Biochemist: Which surface does this minibinder cover on pyrrolidone-carboxylate peptidase from Halomicronema hongdechloris?

The target: MGYLANATDSHGLPAMSFPILITSFAPWQAHQLSNSSDDLLMYLHRQRGLPANVTMLRHLPVNYELAPAIVMAKLLELCPRLILCCGMAESRPCLSLEQTGRWQQTVLYTSLDLTRLVRDTRVTQISDHAGNYVCNYLYFRLLDFIQRQRWPTLALFIHVPVLTSANRAILAADFALILRRLTLWAIQAMSGEDTPYPAKSSPAVLPLATGTAPVPANVSAKSNP

The starting binder: MTPETRREHAKSRKHIPTMSARDKRATLALFRYLLENYGDQMSPESRDNTEFLVSAFEEDLAA

Structure prediction before any mutation:
Amino acid sequence: MGYLANATDSHGLPAMSFPILITSFAPWQAHQLSNSSDDLLMYLHRQRGLPANVTMLRHLPVNYELAPAIVMAKLLELCPRLILCCGMAESRPCLSLEQTGRWQQTVLYTSLDLTRLVRDTRVTQISDHAGNYVCNYLYFRLLDFIQRQRWPTLALFIHVPVLTSANRAILAADFALILRRLTLWAIQAMSGEDTPYPAKSSPAVLPLATGTAPVPANVSAKSNP
Amino acid sequence: MTPETRREHAKSRKHIPTMSARDKRATLALFRYLLENYGDQMSPESRDNTEFLVSAFEEDLAA
């Protein structure tokens, strides 16, 4: 199964032969008519701002057991080279690129150089903490699987602020730029030449079992925020 | 089964009926795919949870 580039698409990227998976969450509170992570994806889609090789997995349930299971199953079915998980952050003003997923005493880091990804963006920042709920747990589970299984997928979680008429286009432009950078990074990683490979994960992250995180005291055997 | 697992399973059972029939069927198909193709590589706890979810979706769709 090869990821050979064919030709440059209309977005100035090599025509992609590898899948990209982008996910969004459904709304989960009564006051929410939609989820900004999904709204941003739909805005980009309507503006033809997403490459043709993007598969969208929309409306993930905000649920500790279901969200990771759905994403994991789709990851294994599609075998994407790149996955961007997107969630809503009502309290943040910018796109947030999440450096870590955290569960109990374990912190897992993205393999991506986020400083390079945010360079020259207008409304994007790096975040050290994806929160205390389903978004963070999904990111932890994803990073844990990829690192333990040496899965050839680059992963990033992006928190999306509430969209307004004033910020939507700027956020979309930053998101599109980040996606282009990640696509080029994925192509370089597929080549294998001169690509640094981390020798191994830290022993402190020899992670808890794939699928179900141990609960330390008071929550499901699967996981809790 | 621990009380924590029972509590999380109850949350999942509460959520499943709120899903569209299309999403329920697609999600069930994905879980069956995971068990069929990767079940042997899953931890016992992860496999048990995925089997619970399959059963919960099947029960909901049968109703």

Structural biologist: Mainly a helix, with hydrophobic L66, A69, I70, A73 and L76 among charged E65, K74 and E77, plus P61 in the preceding loop. Every structure and binding effect here is computed, not measured. Each mutant is compared with the template, the best binder so far.

Biochemist: Take T5V/E8S. Binder T5 has no lasting contact, and E8 rests against target E65.

Structural biologist: Predicted affinity is much lower. There is no reliable pose, so the contacts offer no explanation.

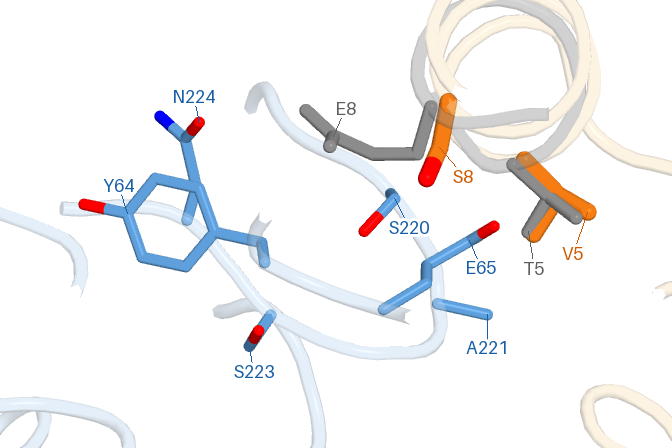
T5V/E8S near target Y64 and E65, with old side chains gray, new ones orange and target residues blue. Dashes in these pictures mark polar contacts in a single prediction; the text counts only contacts that most of the models share.

Biochemist: What about E4D/E8R/L30I? Binder E4 is free of the target, E8 meets its E65, and L30 lies on its A73 and K74.

Structural biologist: This is predicted to bind far worse, and its placement is uncertain. Arginine might seem a natural partner for target E65, but no salt bridge can be assumed.

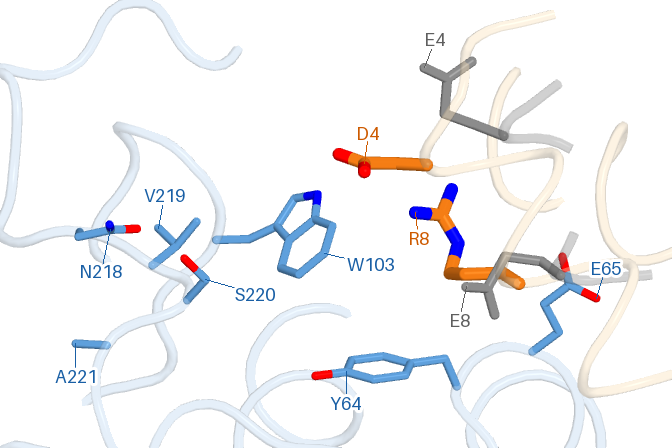
E4D and E8R with target Y64, E65 and W103.

Biochemist: And S46A/L53M? Binder S46 grazes target T210, while L53 sits on target L66.

Structural biologist: It is far inferior by the score, with no dependable pose. Flexible methionine may fit less snugly than leucine, though the lost serine hydroxyl could also matter.

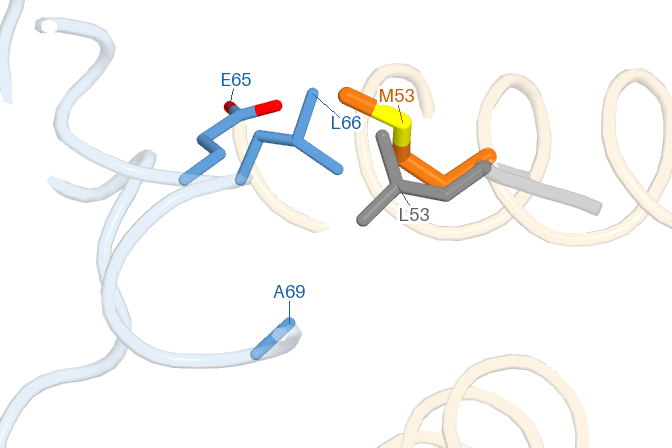
L53M beside target E65, L66 and A69.

Biochemist: In E4I/N49K, neither original residue touches the target consistently.

Structural biologist: It is predicted to bind worse. The model cannot place it with confidence, leaving the cause open.

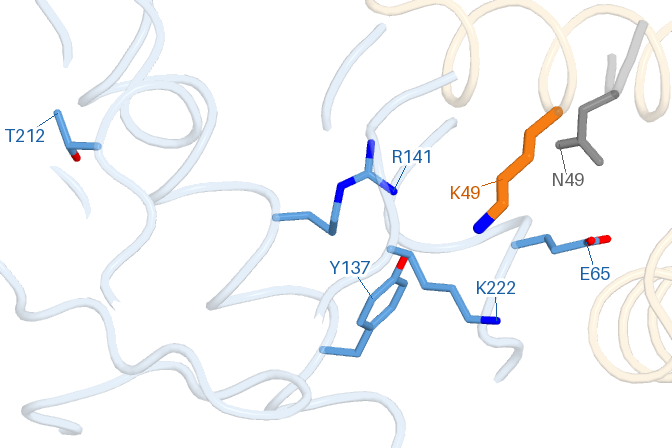
N49K with target E65, Y137 and R141.

Biochemist: How does H9K/F52R fare? Binder H9 hydrogen-bonds to target E65, which F52 only brushes.

Structural biologist: Predicted affinity falls steeply, and no clear pose emerges. Added positive charge may be a poor substitute for the histidine's bond.

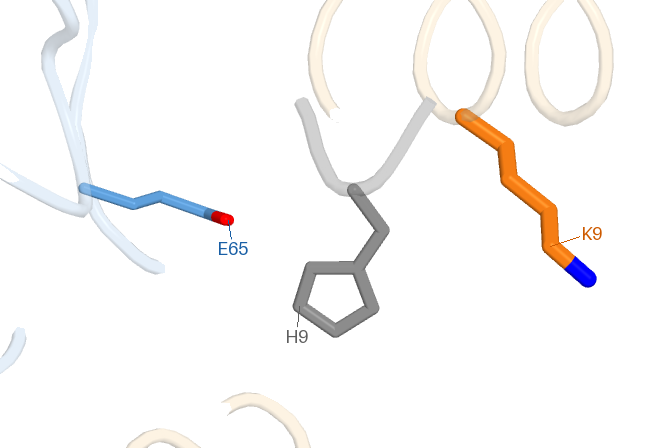
H9K next to target E65.

Biochemist: Consider E8S/E45S. Binder E8 leans on target E65, and E45 has no regular partner.

Structural biologist: It is inferior by the score, again without a trustworthy pose. Both mutants containing E8S lose ground, but neither isolates it.

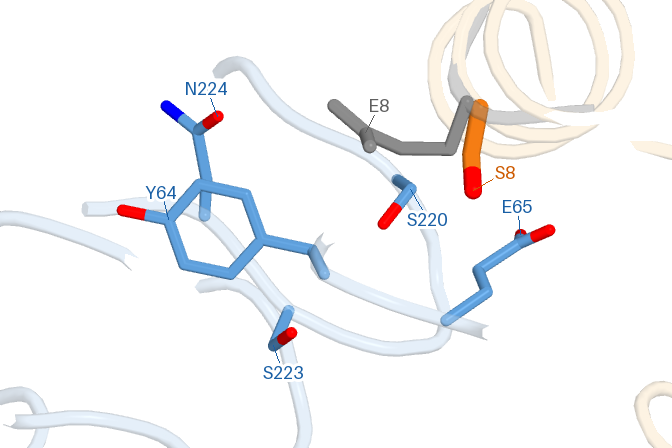
E8S near target Y64 and E65.

Biochemist: H9R/Y38F changes the histidine bonded to target E65 and the tyrosine lying on target L76.

Structural biologist: The pair is predicted to bind much worse. Its pose is unresolved, so I cannot separate losing the imidazole from losing the hydroxyl.

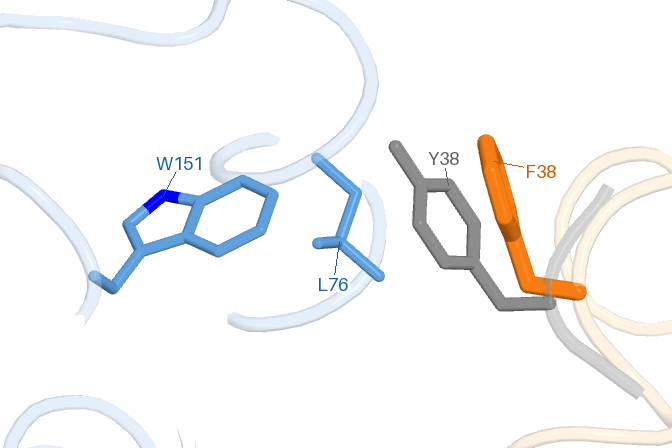
Y38F with target L76 and W151.

Biochemist: And H9Y/Y38F/L53I? Those binder residues contact target E65, L76 and L66, respectively.

Structural biologist: Predicted affinity is far lower, with no credible placement. Tyrosine reaches farther than histidine, and isoleucine branches closer to the backbone than leucine, so either might spoil the fit. The starting binder remains the template.

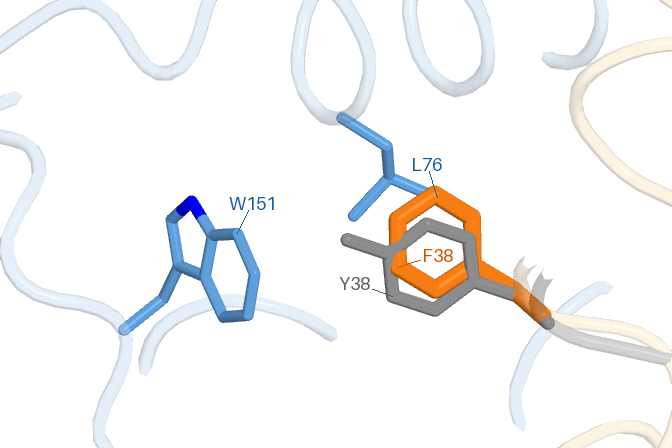
Y38F beside target L76 and W151.

Biochemist: What does Y33N/Y38H do? These tyrosines in the binder's second helix rest on target E77 and L76.

Structural biologist: It is predicted to bind far better and becomes the template. The pose shifts, with binder N33 only skimming target E77 and H38 still against target L76. Smaller side chains may let the helices settle together more comfortably, though the credit belongs to the pair.

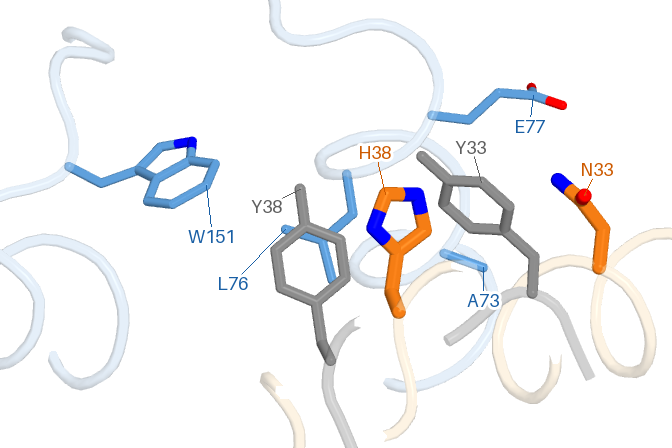
Y33N/Y38H facing target A73, L76 and E77.

Biochemist: Now H15V/F31L/M42L. Binder H15 touches target P61 and L66, F31 covers target L66, A69 and I70, and loop residue M42 has no stable contact.

Structural biologist: This is superior by the score, and all three replacements are carried forward. Binder V15 keeps target L66, L31 keeps target A69, and L42 grazes target M72. As the pose moves, binder M19 gains target P61 while L30 leaves target I70. Compact aliphatic groups perhaps suit this hydrophobic face better than rings.

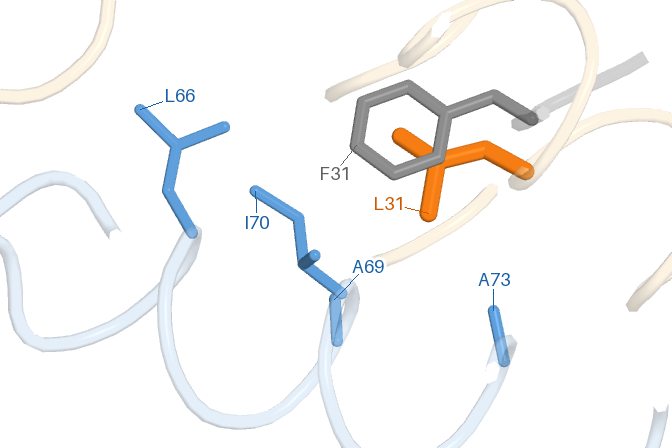
F31L with target L66, A69, I70 and A73.

Biochemist: Then H9R/L30I/L42V? Binder H9 bonds to target E65, L30 lies on target A73 and K74, and L42 brushes target M72.

Structural biologist: Predicted affinity is lower. Binder I30 retains those partners and V42 skims target L76 and A204, but R9 scarcely reaches target E65. In the shifted pose, binder S12 also loses a hydrogen bond to target N63, while D23 gains one to target H59. Weaker anchoring of the first helix is a plausible cause.

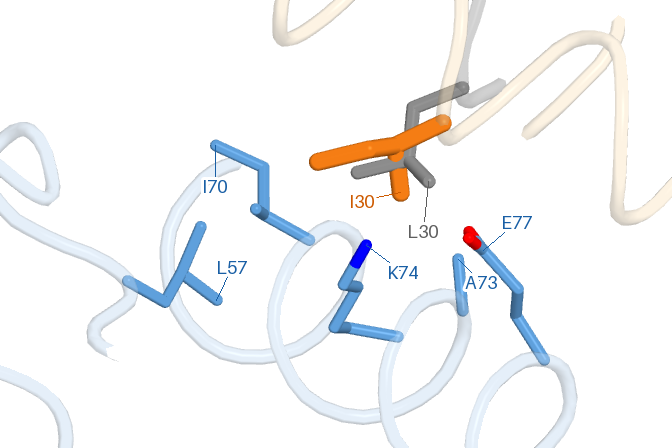
L30I beside target I70, A73, K74 and E77.

Biochemist: What of E4Y/V15I/E45R? Binder E4 has no steady partner, V15 meets target L66, and E45 just reaches target T212.

Structural biologist: Predicted binding is about the same, so the template stays. Binder I15 adds target N63, while Y4 and R45 only graze target W103 and Y137. Position 15 apparently has room for another carbon.

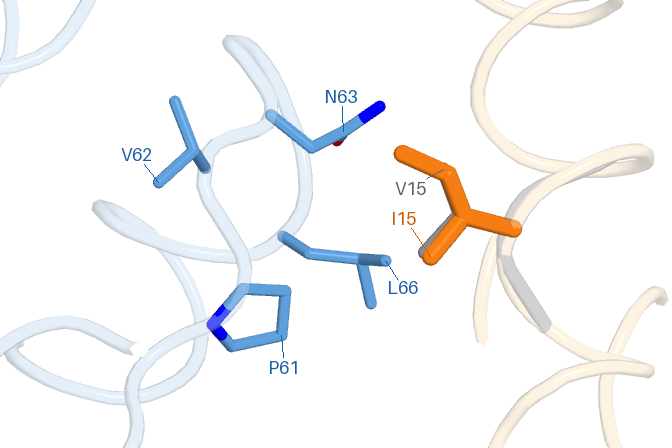
V15I with target P61, N63 and L66.

Biochemist: In E8Q/H9R, both original residues lie against target E65, with H9 hydrogen-bonded to it.

Structural biologist: It is predicted to bind much worse. Yet binder R9 forms a salt bridge with target E65, and Q8 touches target Y64 and E65. Binder M19 loses target P61, but the contacts do not fully explain the drop. Histidine's shape may matter more than charge pairing, since every mutant replacing H9 fares worse, albeit alongside other changes.

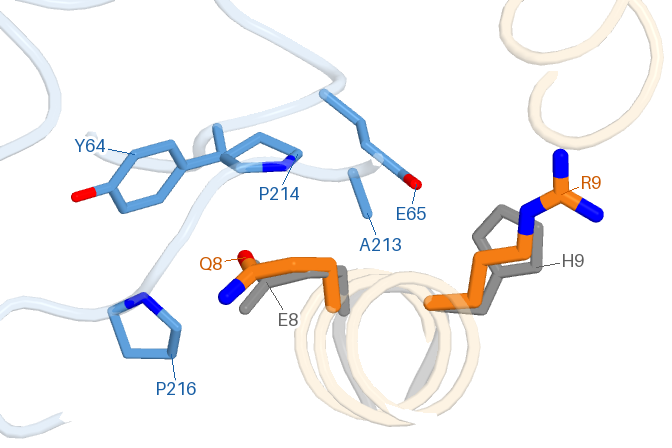
E8Q/H9R near target Y64 and E65.

Biochemist: And L42E/P44G? Binder L42 lightly touches target M72, and P44 has no lasting contact.

Structural biologist: The score is essentially unchanged, and neither replacement is kept. The pose shifts and neither new residue holds a target contact, suggesting that these positions contribute little in this template.

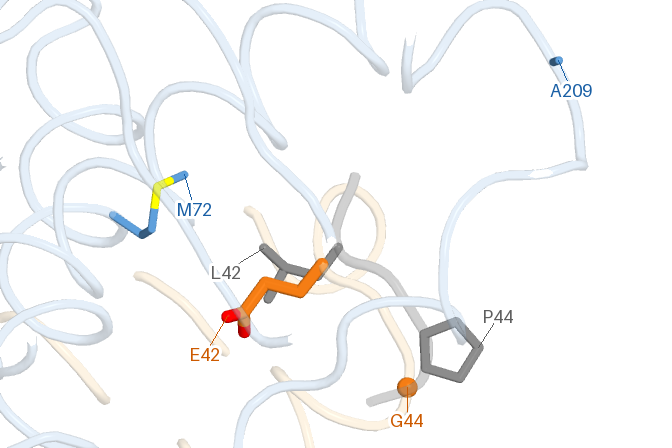
L42E/P44G with target M72 and A209.

Biochemist: Take L34Q/E45V/F57A. Binder L34 sits on target A73, E45 skims target T212, and F57 rests on target L66.

Structural biologist: That is far inferior by the score. Binder Q34 and V45 make only glancing contacts, and A57 has no steady one. The binder slides, gaining a salt bridge from R22 to target E77 but losing the hydrogen bonds from H9 and S12 to target E65. Removing hydrophobic bulk probably unseats it.

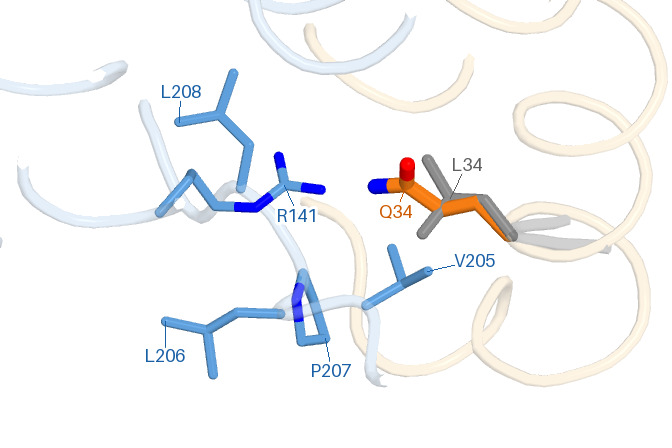
L34Q near target R141, L206 and L208.

Biochemist: How about E8N/H38F/N49V? Binder E8 and N49 both adjoin target E65, and H38 lies on target L76.

Structural biologist: Predicted affinity is about level, leaving the template in place. Binder N8 and V49 still meet target E65, and F38 adds target E77, while binder M19 and L30 lose target P61 and K74. Gains and losses may cancel. So glutamate at 8 seems dispensable, and phenylalanine at 38 is tolerated here.

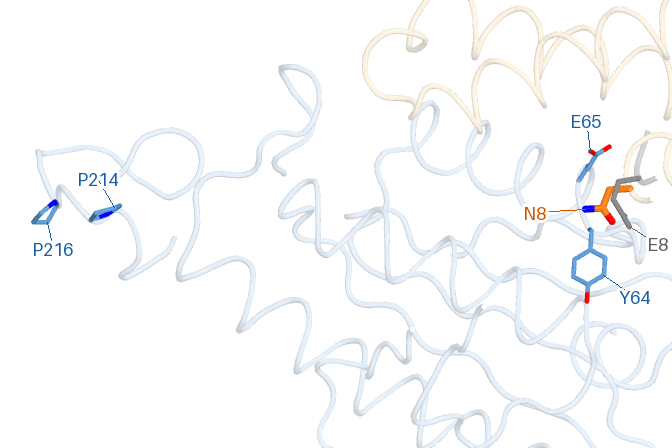
E8N beside target Y64 and E65.

Biochemist: And E8L/L53R? Binder E8 touches target E65, and L53 lies across target E65 and L66.

Structural biologist: Predicted affinity is far lower. The binder adopts a different pose, with L8 on target E77 and R53 hydrogen-bonded to the backbone of target L76. A long, charged side chain probably cannot fill leucine's hydrophobic seat, which also fits the losses in mutants with methionine or isoleucine there.

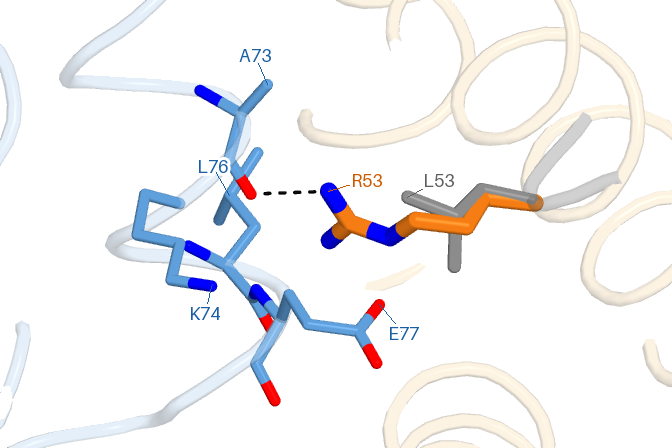
L53R with target A73, K74, L76 and E77.

Biochemist: What happens with N49V/T50F? Binder N49 adjoins target E65, and T50 has no consistent partner.

Structural biologist: It is predicted to bind better and becomes the template. Binder V49 touches target E65 and T210, and F50 nestles against target A69 and L208. The pose adjusts, letting binder D23 hydrogen-bond to target H59. The ring likely helps by bridging the target's helix and its C-terminal loop. N49V appeared earlier without a net gain, which points toward T50F without isolating it.

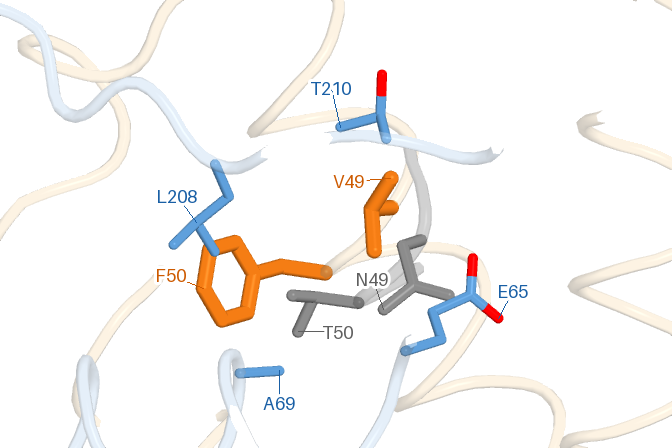
N49V/T50F against target E65, A69, L208 and T210.

Biochemist: Which design is best overall?

Structural biologist: That one, carrying H15V/F31L/Y33N/Y38H/M42L/N49V/T50F. It has a confidently modelled interface and is predicted to bind far better than the starting binder.

Its sequence: MTPETRREHAKSRKVIPTMSARDKRATLALLRNLLENHGDQLSPESRDVFEFLVSAFEEDLAA

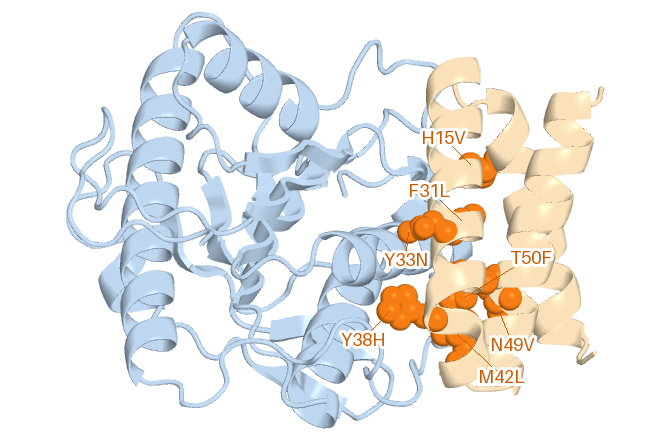
The final complex, with the target pale blue, the binder pale orange and side chains that differ from the start as orange spheres.

Biochemist: So what does this target want from a binder?

Structural biologist: The predictions favor a hydrophobic center with well-placed polar anchors. Binder V15, L53 and F57 cover target L66, while binder T27, L30 and L34 follow the target helix from I70 to E77. Binder H9 and S12 hydrogen-bond to target E65, S12 also to target N63, and D23 to target H59. Toward the target's C-terminal loop, binder F50 supplies an aromatic ring and S46 bonds to the backbone of target L206 and L208. Smaller residues than the original aromatics are favored at binder positions 15, 31 and 33, with histidine at 38 and valine at 49.

They argue against replacing binder H9, even with a positive charge, altering L53, or stripping hydrophobic bulk from L34 and F57. Because the replacements came in groups, each single-position preference remains an inference.